# Designing a minibinder against a DUF5655 domain

The target is a DUF5655 domain-containing protein from Bacteroidota, and the sequence shown may be just one domain of it. The binding site consists mostly of strands and loops, with a mix of charged, polar and nonpolar side chains.

Target sequence: MWICPLCNHSFSRENQYHSCNDRTLESFLERRKPEIAELFYYFIDQYKQIGDFEVHPAKTQIGFGAKIRFGYIPRVGKEFIDVALTLPRKYEDNLCFHRIGEVPGIEIYQHYLRLMHKDDINDEVKKYMKLALDYGNKEFNDW

Starting design, a 93-residue minibinder: DDDRYLYVFVERYDDDDDLIDQDPLPFDPENDDDDFGDDFIERYIDFDFKDNGDYVTVSVNGQTVELTPNGDYERFYFYDDDGNKIRITVYLV

Computed backbone of the complex, before any changes:
Amino acid sequence: MWICPLCNHSFSRENQYHSCNDRTLESFLERRKPEIAELFYYFIDQYKQIGDFEVHPAKTQIGFGAKIRFGYIPRVGKEFIDVALTLPRKYEDNLCFHRIGEVPGIEIYQHYLRLMHKDDINDEVKKYMKLALDYGNKEFNDW
Amino acid sequence: DDDRYLYVFVERYDDDDDLIDQDPLPFDPENDDDDFGDDFIERYIDFDFKDNGDYVTVSVNGQTVELTPNGDYERFYFYDDDGNKIRITVYLV
């Protein structure tokens, strides 16, 4: 892990090429409603209570990584946050995911949640958040 | 249709073929912010795309392909400066 001395962002490689100014949580949440920014930080806090991981702000999305990346926030709307959990199986026997995306030719499935309120981060959602983090730590064992 | 997403899924493997990184990068083809979501991918990938209506043209390090919505995908292979293997899968949803 490398921390840029100019912007203090962490990266996987020493001297990793990047733009220092437009890759922060503040820039990602700029112009969002305060309620949505609060929901975002609440989600991160809840995930940090499940286990350790790194938050990687990018230009248009936020990634979550442990040994490998296991999730991301592809979009923040006016009244919602979309979260994708990366898992090596489809989890279809639930009510949390509004979409499961397949990566063609790869056994990886992106499970999409839409969060509109703090209560959407319930025990069932947290179960899948834990499973994705286990996958990110190369410790997935829910076959 | 109007709400297509171009996905770029990036995998990086060390020389023991262990997966050391992966990055699912969804792009809205109507958004001309063509930056990847992870800085280290930008270092190795000269990525560009163009929405032509019925198909999307994607260029990855000078290799060009055309994608259509019905589950078509293309795959590209590179090495980074440290000799890690990079596999890139591009597809429309």

All structures and changes in binding here are computed, not measured. Each candidate is built on and compared with the reference, the best design so far. Residues belong to the binder unless marked as the target's.

## Candidate 1

Is p.Tyr7Gly + p.Asp21Arg + p.Arg43Gln harmful or helpful to predicted binding?

Result: Harmful, apparently. In the reference, Tyr7 on the first strand hydrogen-bonds to target Arg99 and Tyr112, while Asp21 and Arg43 only graze the target. The candidate cannot be placed reliably. Glycine is a plausible culprit, since it removes that side chain and supports strands poorly.

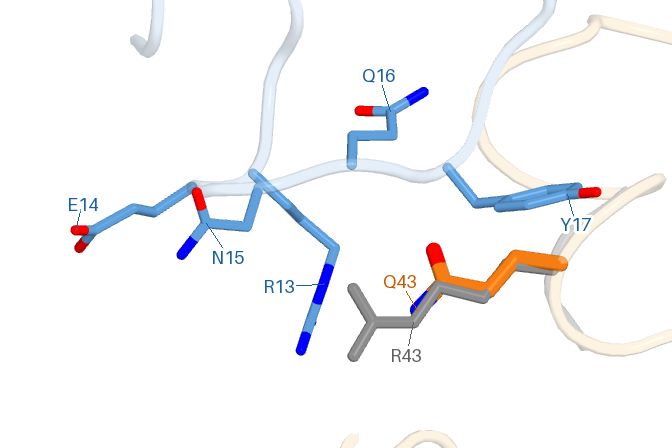
p.Arg43Gln overlaid on the reference pose near target Gln16, with the old side chain gray, the new one orange and target residues blue. Throughout, dashed lines are the polar contacts of just the one model drawn; the discussion ignores those that don't recur across predictions.

## Candidate 2

Does the p.Asp23Thr + p.Asp39Leu variant retain less predicted affinity than the reference?

Result: No, it holds more, and becomes the reference. Thr23 gives up a salt bridge to target Arg69 but still rests against it. In a loop, Leu39 trades a salt bridge to target Arg23 for packing on target His9 and Phe11. That packing, or threonine's preference for strands, may outweigh the lost charges.

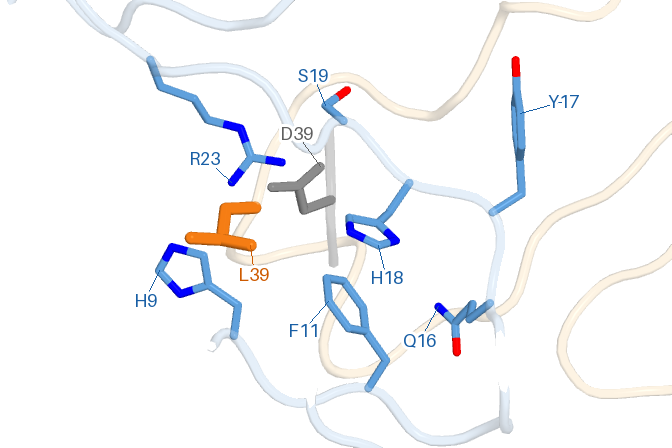
p.Asp39Leu with target His9, Phe11 and Arg23.

## Candidate 3

How does p.Ile20Asn + p.Gln22Asp change predicted affinity?

Result: It probably lowers it sharply, and no dependable pose emerges. Both positions lie on the second strand. Ile20 is peripheral, but Gln22 hydrogen-bonds to target Tyr135 and the backbone of target Arg69. Aspartate is shorter and lacks the amide hydrogen donor, which may explain the loss.

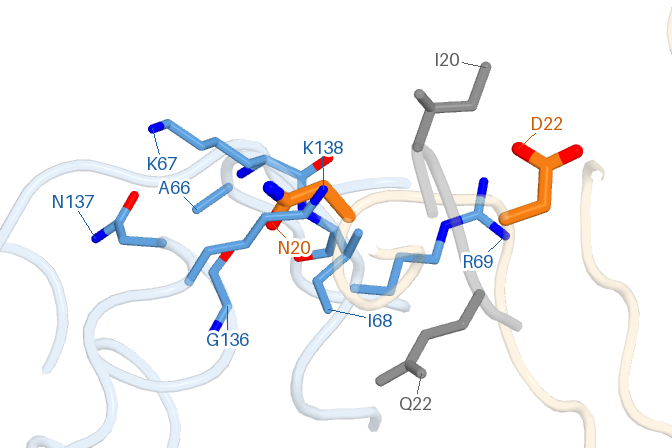
p.Ile20Asn + p.Gln22Asp overlaid on the reference pose near target Ile68 and Arg69.

## Candidate 4

Is p.Thr23Glu + p.Asp35Ile harmful or helpful to predicted binding?

Result: Neither, apparently, so the reference stays. Glu23 adds a salt bridge to target Arg69 and a hydrogen bond to target Gln61. The binder shifts, and Ile35 loses the loop's packing on target Tyr17 and Ser19. Gains and losses may cancel.

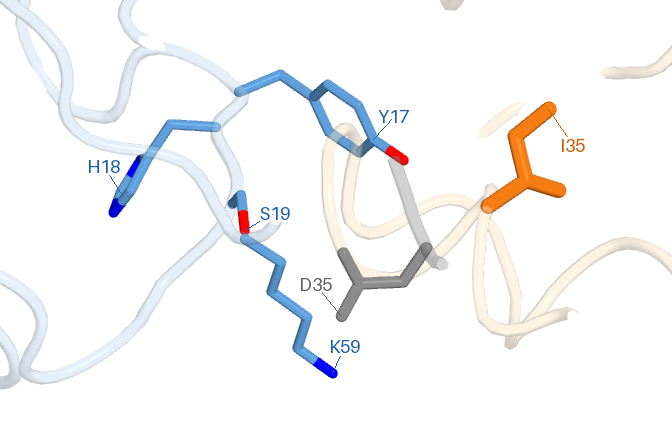
p.Asp35Ile with target Tyr17, Ser19 and Lys59.

## Candidate 5

Does the p.Glu42Asp + p.Ile45Val + p.Tyr73Phe variant retain less predicted affinity than the reference?

Result: No, it retains about the same and is not adopted. Shortening helix residue 42 removes contacts with target Phe11, Gln16, His18 and Ser19. Val45 stays marginal, and Phe73 keeps a ring against target Pro104. The shifted pose adds a salt bridge from Asp21 to target Arg69, perhaps compensating.

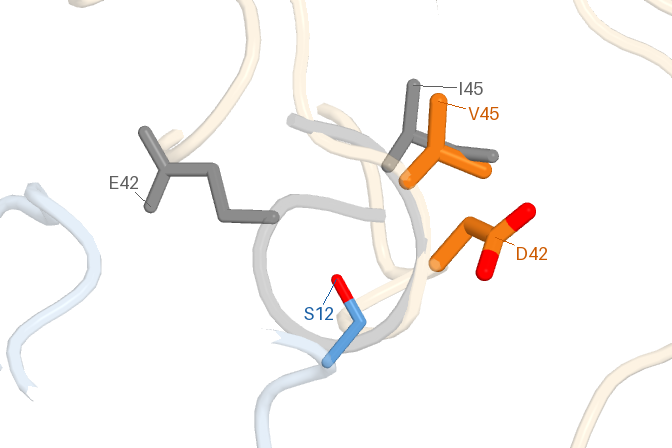
p.Glu42Asp + p.Ile45Val near target Ser12, with the reference overlaid on the new pose.

## Candidate 6

How does p.Asp21Pro + p.Asp33Asn + p.Tyr73Phe change predicted affinity?

Result: It probably lowers it greatly, leaving the pose uncertain. Asn33 cannot keep the salt bridge to target Lys59, but candidates 4 and 5 lose that bridge without net cost, and candidate 5 tolerates Phe73. Suspicion falls on Pro21, which could distort the second strand.

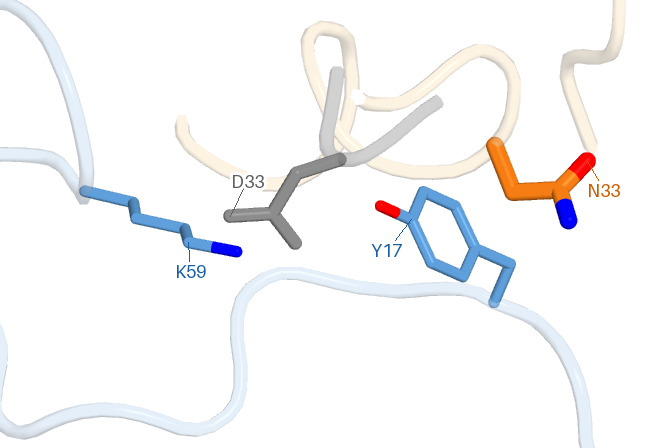
p.Asp33Asn overlaid on the reference pose near target Tyr17 and Lys59.

## Candidate 7

Is p.Leu39Trp + p.Arg87Gln harmful or helpful to predicted binding?

Result: Very harmful, apparently, with no reliable placement. Leu39 sits against target His9 and Phe11, where tryptophan may be too bulky. Strand residue Arg87 only brushes target Ile106, though its replacement could contribute.

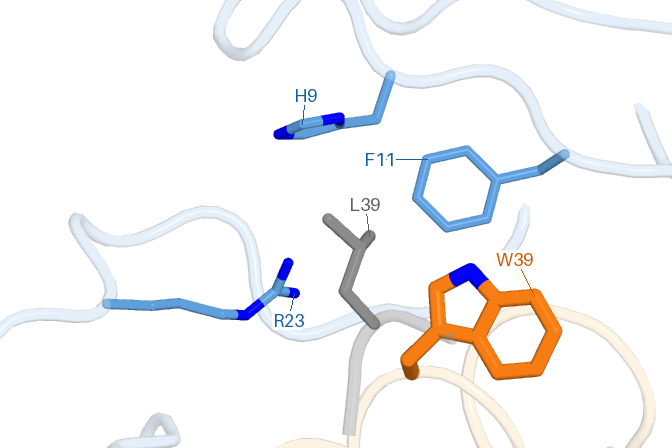
p.Leu39Trp overlaid on the reference pose near target His9, Phe11 and Arg23.

## Candidate 8

Does the p.Asp2Arg + p.Arg4Thr + p.Ile20Asp variant retain less predicted affinity than the reference?

Result: Yes, it retains less. Positions 2 and 4 lose faint contact with target Arg75. The pose moves, and residue 20, formerly near target Lys67 and Ile68, meets target Arg13. Gln22 and Thr23 lose their packing on target Ile68 and Arg69, suggesting a displaced second strand.

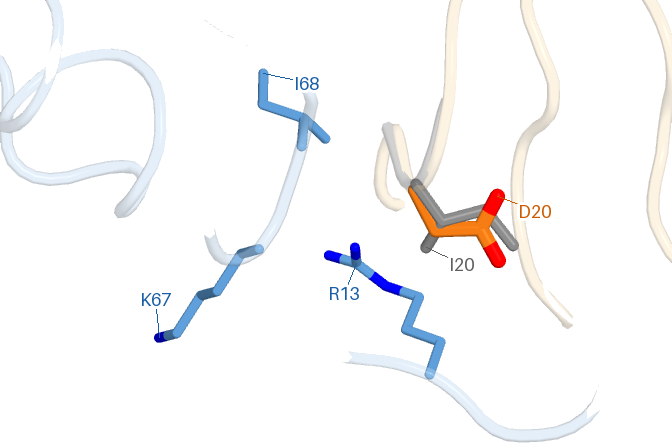
p.Ile20Asp with target Arg13, Lys67 and Ile68, the reference overlaid on the new pose.

## Candidate 9

How does p.Pro24Met + p.Leu39Asp change predicted affinity?

Result: It probably raises it greatly, and this becomes the reference. Met24 keeps proline's packing on target Tyr72, and its backbone bonds to target Gln61. Restored Asp39 bonds to target His9 and pairs again with target Arg23. As the pose shifts, Leu25 and Pro26 engage target Gln61 and Thr60. Removing proline may let the strand settle better, although neither substitution is tested alone.

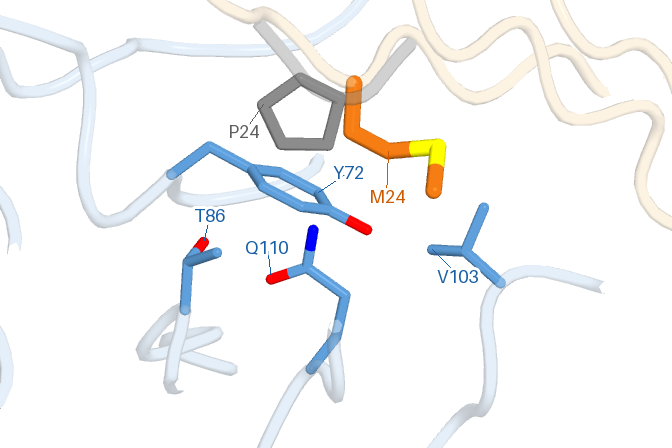
p.Pro24Met with target Tyr72, Thr86 and Gln110.

## Candidate 10

Is p.Asp32Gln + p.Tyr73Gln harmful or helpful to predicted binding?

Result: Neither, apparently, and the reference stands. Gln32 forfeits a loop salt bridge to target Arg75. Gln73 replaces ring packing on target Pro104 with a hydrogen bond to its backbone and contact with target Val103. Position 73 seems not to need a ring.

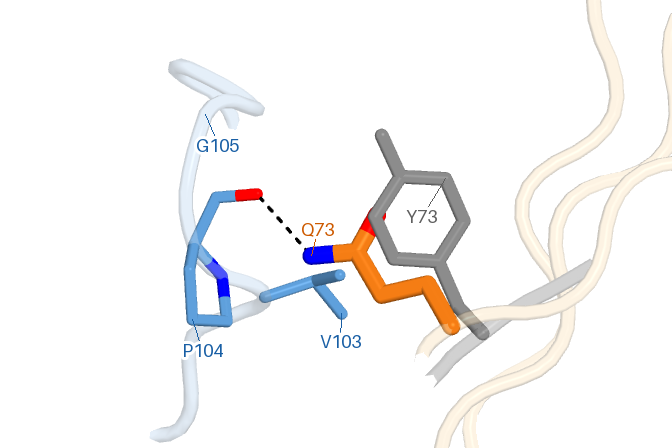
p.Tyr73Gln with target Val103, Pro104 and Gly105.

## Candidate 11

Does the p.Glu11Gln + p.Glu42Leu + p.Arg43Asp variant retain less predicted affinity than the reference?

Result: Yes, much less. In the reference, Glu42 packs on target Phe11, bonds backbone to backbone with target Ser12 and pairs with target Arg23. Uncharged Leu42 keeps none of this. Asp43 leaves target Ser10 for target Gln16, while Gln11 remains peripheral. The helix changes seem the likelier cause.

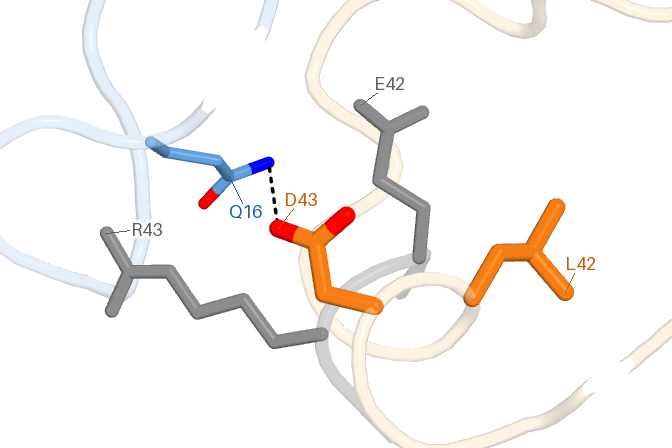
p.Glu42Leu + p.Arg43Asp near target Gln16, with the reference overlaid on the new pose.

## Candidate 12

How does p.Asp35Glu + p.Phe36Tyr change predicted affinity?

Result: It probably lowers it. Asp35 nestles against target His18 and Ser19 and forms salt bridges with target Arg23 and Lys59. Glu35 has the same charge but no lasting contact, and Tyr36 loses the backbone bond to target Lys59. In this pose, the loop seems to depend on shape as well as charge.

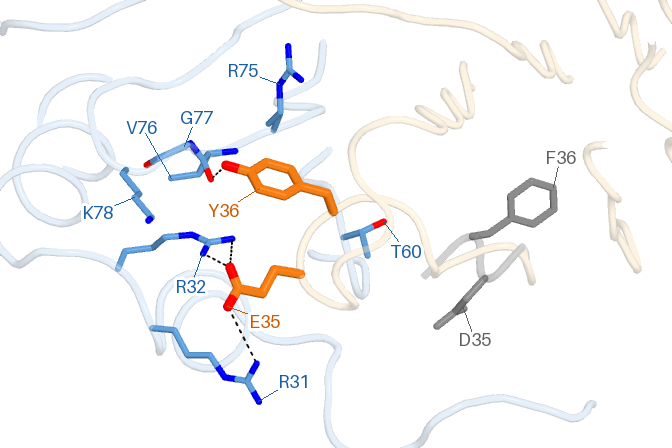
p.Asp35Glu + p.Phe36Tyr with target Thr60 and Arg75, the reference overlaid on the new pose.

## Candidate 13

Is p.Phe9Tyr + p.Pro26Asp + p.Phe40Asp harmful or helpful to predicted binding?

Result: Helpful, apparently, and all three are carried forward. Tyr9 extends first-strand packing from target Val103 and Ile106 to Ile108. Asp26 still packs on target Tyr72 and now hydrogen-bonds to it and to target Tyr112. In the helix, Asp40 turns packing on target Arg69 into a salt bridge. Carboxylates suit both tyrosine hydroxyls and arginine, but the credit cannot be divided.

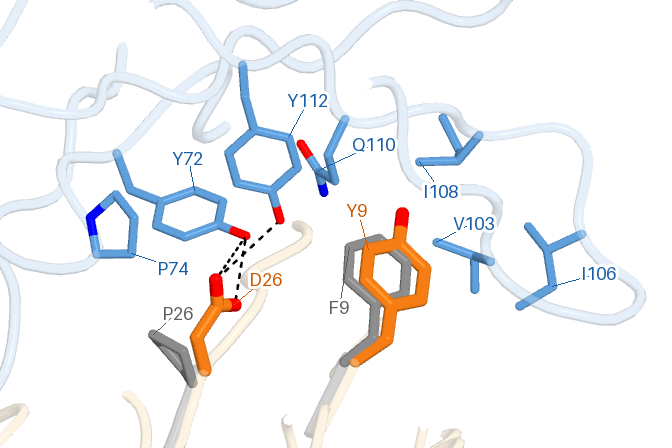
p.Phe9Tyr + p.Pro26Asp with target Tyr72, Val103, Ile106, Ile108 and Tyr112.

## Candidate 14

Does the p.Glu11Phe + p.Arg43Ser + p.Asp81Trp variant retain less predicted affinity than the reference?

Result: Yes, far less. Two formerly marginal positions gain packing, Phe11 on target Val103 and Trp81 on target Ser12. However, Ser43 loses target Ser10, and the shifted pose takes Tyr9 off target Ile106 and Ile108. The new rings may displace a better arrangement.

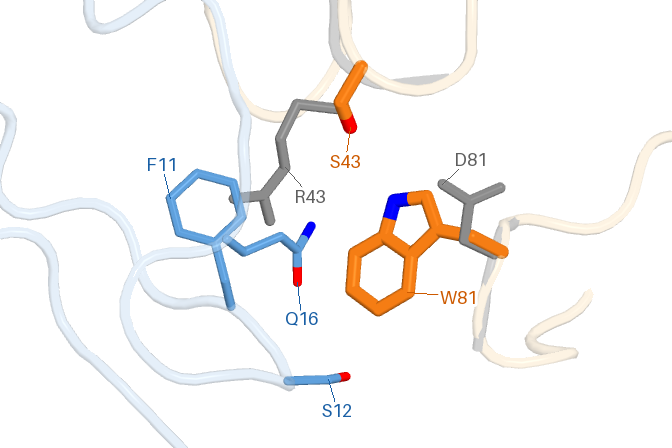
p.Arg43Ser + p.Asp81Trp with target Phe11, Ser12 and Gln16, the reference overlaid on the new pose.

## Candidate 15

How does p.Glu11Asp + p.Arg75Lys change predicted affinity?

Result: It probably lowers it. Strand residue Arg75 bonds to the backbone of target Pro104 and lies against target Ile106. Lys75 does neither, suggesting that arginine's reach and flat guanidinium group matter beyond charge. Asp11 loses only a glancing contact.

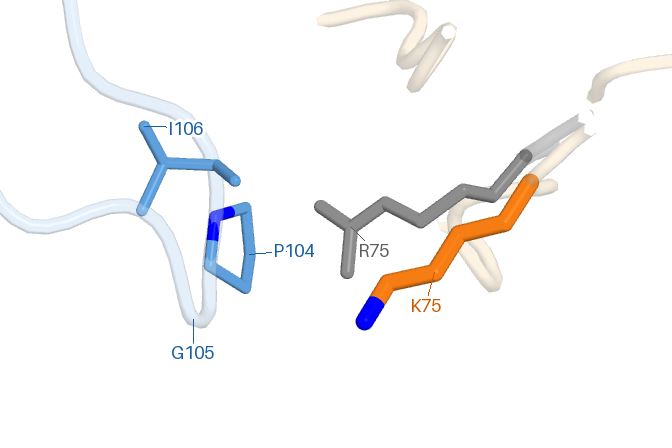
p.Arg75Lys with target Pro104, Gly105 and Ile106.

## Candidate 16

Is p.Asp26Phe + p.Asp35Leu + p.Arg43Asp harmful or helpful to predicted binding?

Result: Very harmful, apparently. Phe26 packs on target Tyr72 and Tyr112 but cannot hydrogen-bond to their hydroxyls. Leu35 loses its hold on target Tyr17 through Ser19 and its salt bridge to target Lys59, and neighboring backbone bonds disappear. Asp43 only skims target Ser10. Added hydrophobic surface seems a poor exchange for these polar contacts.

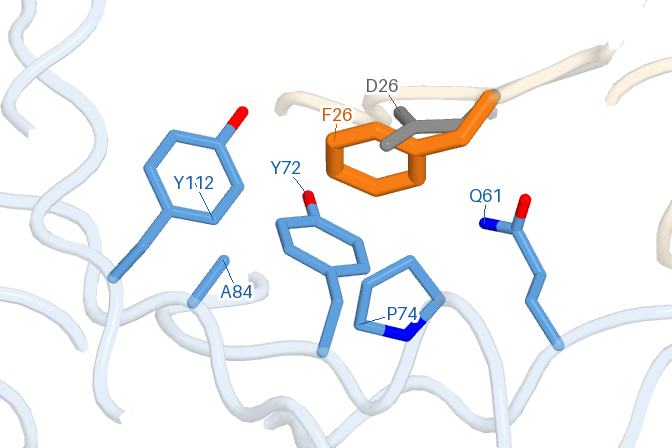
p.Asp26Phe with target Tyr72, Pro74 and Tyr112.

## Candidate 17

Does the p.Asp21Thr + p.Gln22Glu variant retain less predicted affinity than the reference?

Result: Yes, much less. Both original residues hydrogen-bond to the backbone of target Arg69, and neither replacement does. Glu22 contacts target Ile68 and Tyr135 instead, and Met24 leaves target Gln61 and Tyr72. As in candidate 3, an acid at 22 may fail to supply a needed hydrogen donor.

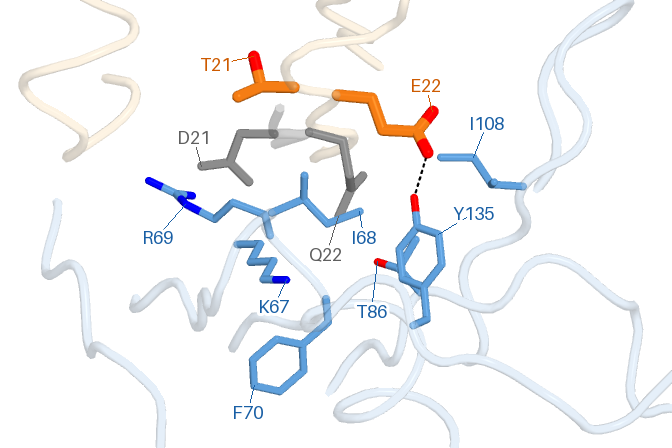
p.Asp21Thr + p.Gln22Glu with target Ile68, Arg69 and Tyr135.

## Candidate 18

How does p.Asp28Glu + p.Asp33Lys + p.Asp46Leu change predicted affinity?

Result: It probably lowers it steeply. Among these loop positions, 28 has no stable contact either way. Lys33 puts a like charge where aspartate pairs with target Lys59, and Leu46 loses a salt bridge to target Arg13 and packing on target Gln16. Poorer charge matching is a likely explanation.

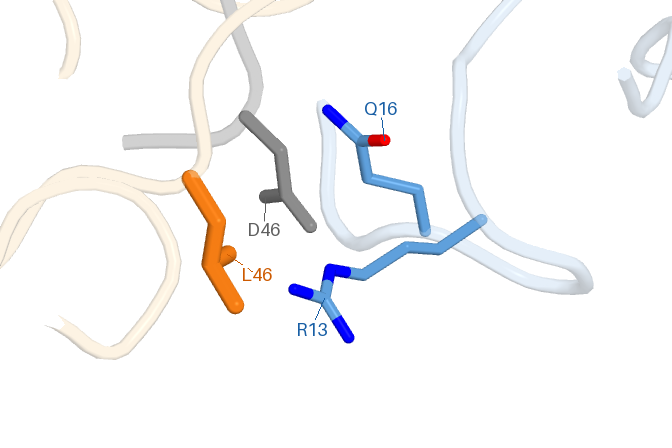
p.Asp46Leu with target Arg13 and Gln16.

## Candidate 19

Is p.Leu25Asn + p.Gly62Leu + p.Tyr91Gln harmful or helpful to predicted binding?

Result: Very harmful, apparently. Strand residue 91 keeps target Pro104 but loses target Val103 along with its ring. Asn25 gains packing on target Gln61, and Leu62 loses a faint touch on target Arg13. Asp35 also slips from target Tyr17 through Ser19. The local changes do not clearly explain so large a drop.

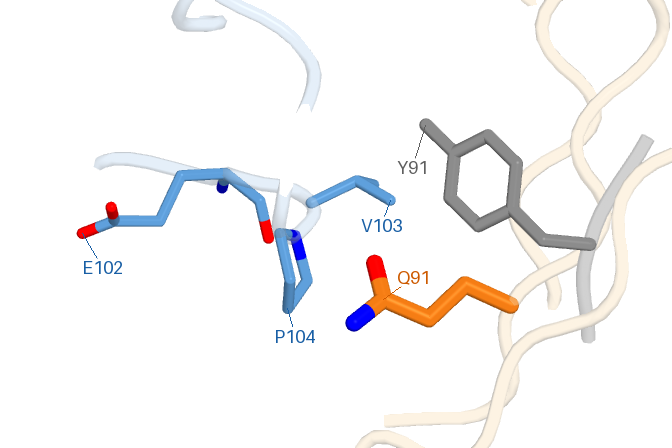
p.Tyr91Gln with target Glu102, Val103 and Pro104.

## What the predictions favor

Candidate 13 is the best overall, with a confidently modelled interface and far better predicted binding than the start. It differs from the start by p.Phe9Tyr + p.Asp23Thr + p.Pro24Met + p.Pro26Asp + p.Phe40Asp.

Final sequence: DDDRYLYVYVERYDDDDDLIDQTMLDFDPENDDDDFGDDDIERYIDFDFKDNGDYVTVSVNGQTVELTPNGDYERFYFYDDDGNKIRITVYLV

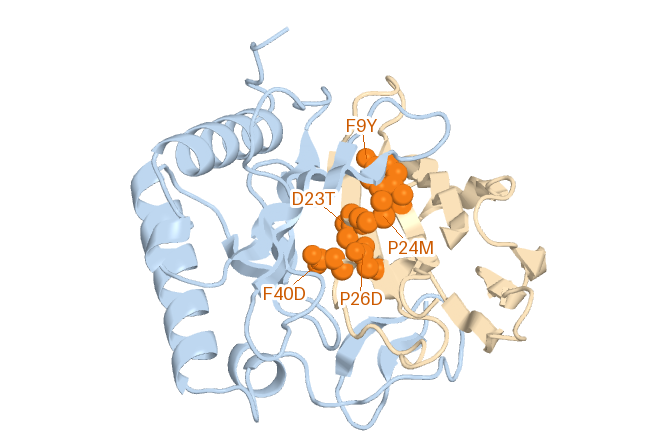
The final complex, with the target pale blue, the binder pale orange and side chains that differ from the start as orange spheres.

Because substitutions always come in groups, preferences at single positions are inferences. The predictions favor aromatic side chains at binder positions 9 and 91 and arginine at 75, covering the target's nonpolar patch around Val103, Pro104 and Ile106. Tyr7 supplies a hydrogen bond to target Arg99, while position 73 is more forgiving.

Along the second strand, they favor Asp21 and Gln22 against the backbone of target Arg69, then Thr23, Met24 packed on target Tyr72, and Asp26 bonded to target Tyr72 and Tyr112.

In the loops and helix, they favor acids facing the target's basic residues: Asp33 and Asp35 for target Lys59, Asp38 and Asp40 for target Arg69, Asp39 and Glu42 for target Arg23, and Asp46 for target Arg13.

They weigh against glycine at 7, proline at 21, acids at 22, bulky rings at 11, 26 and 39, and replacing Arg43. Even swaps that preserve charge at 35 and 75 accompany weaker predicted binding, so the models favor side chains that match this target in shape as well as charge.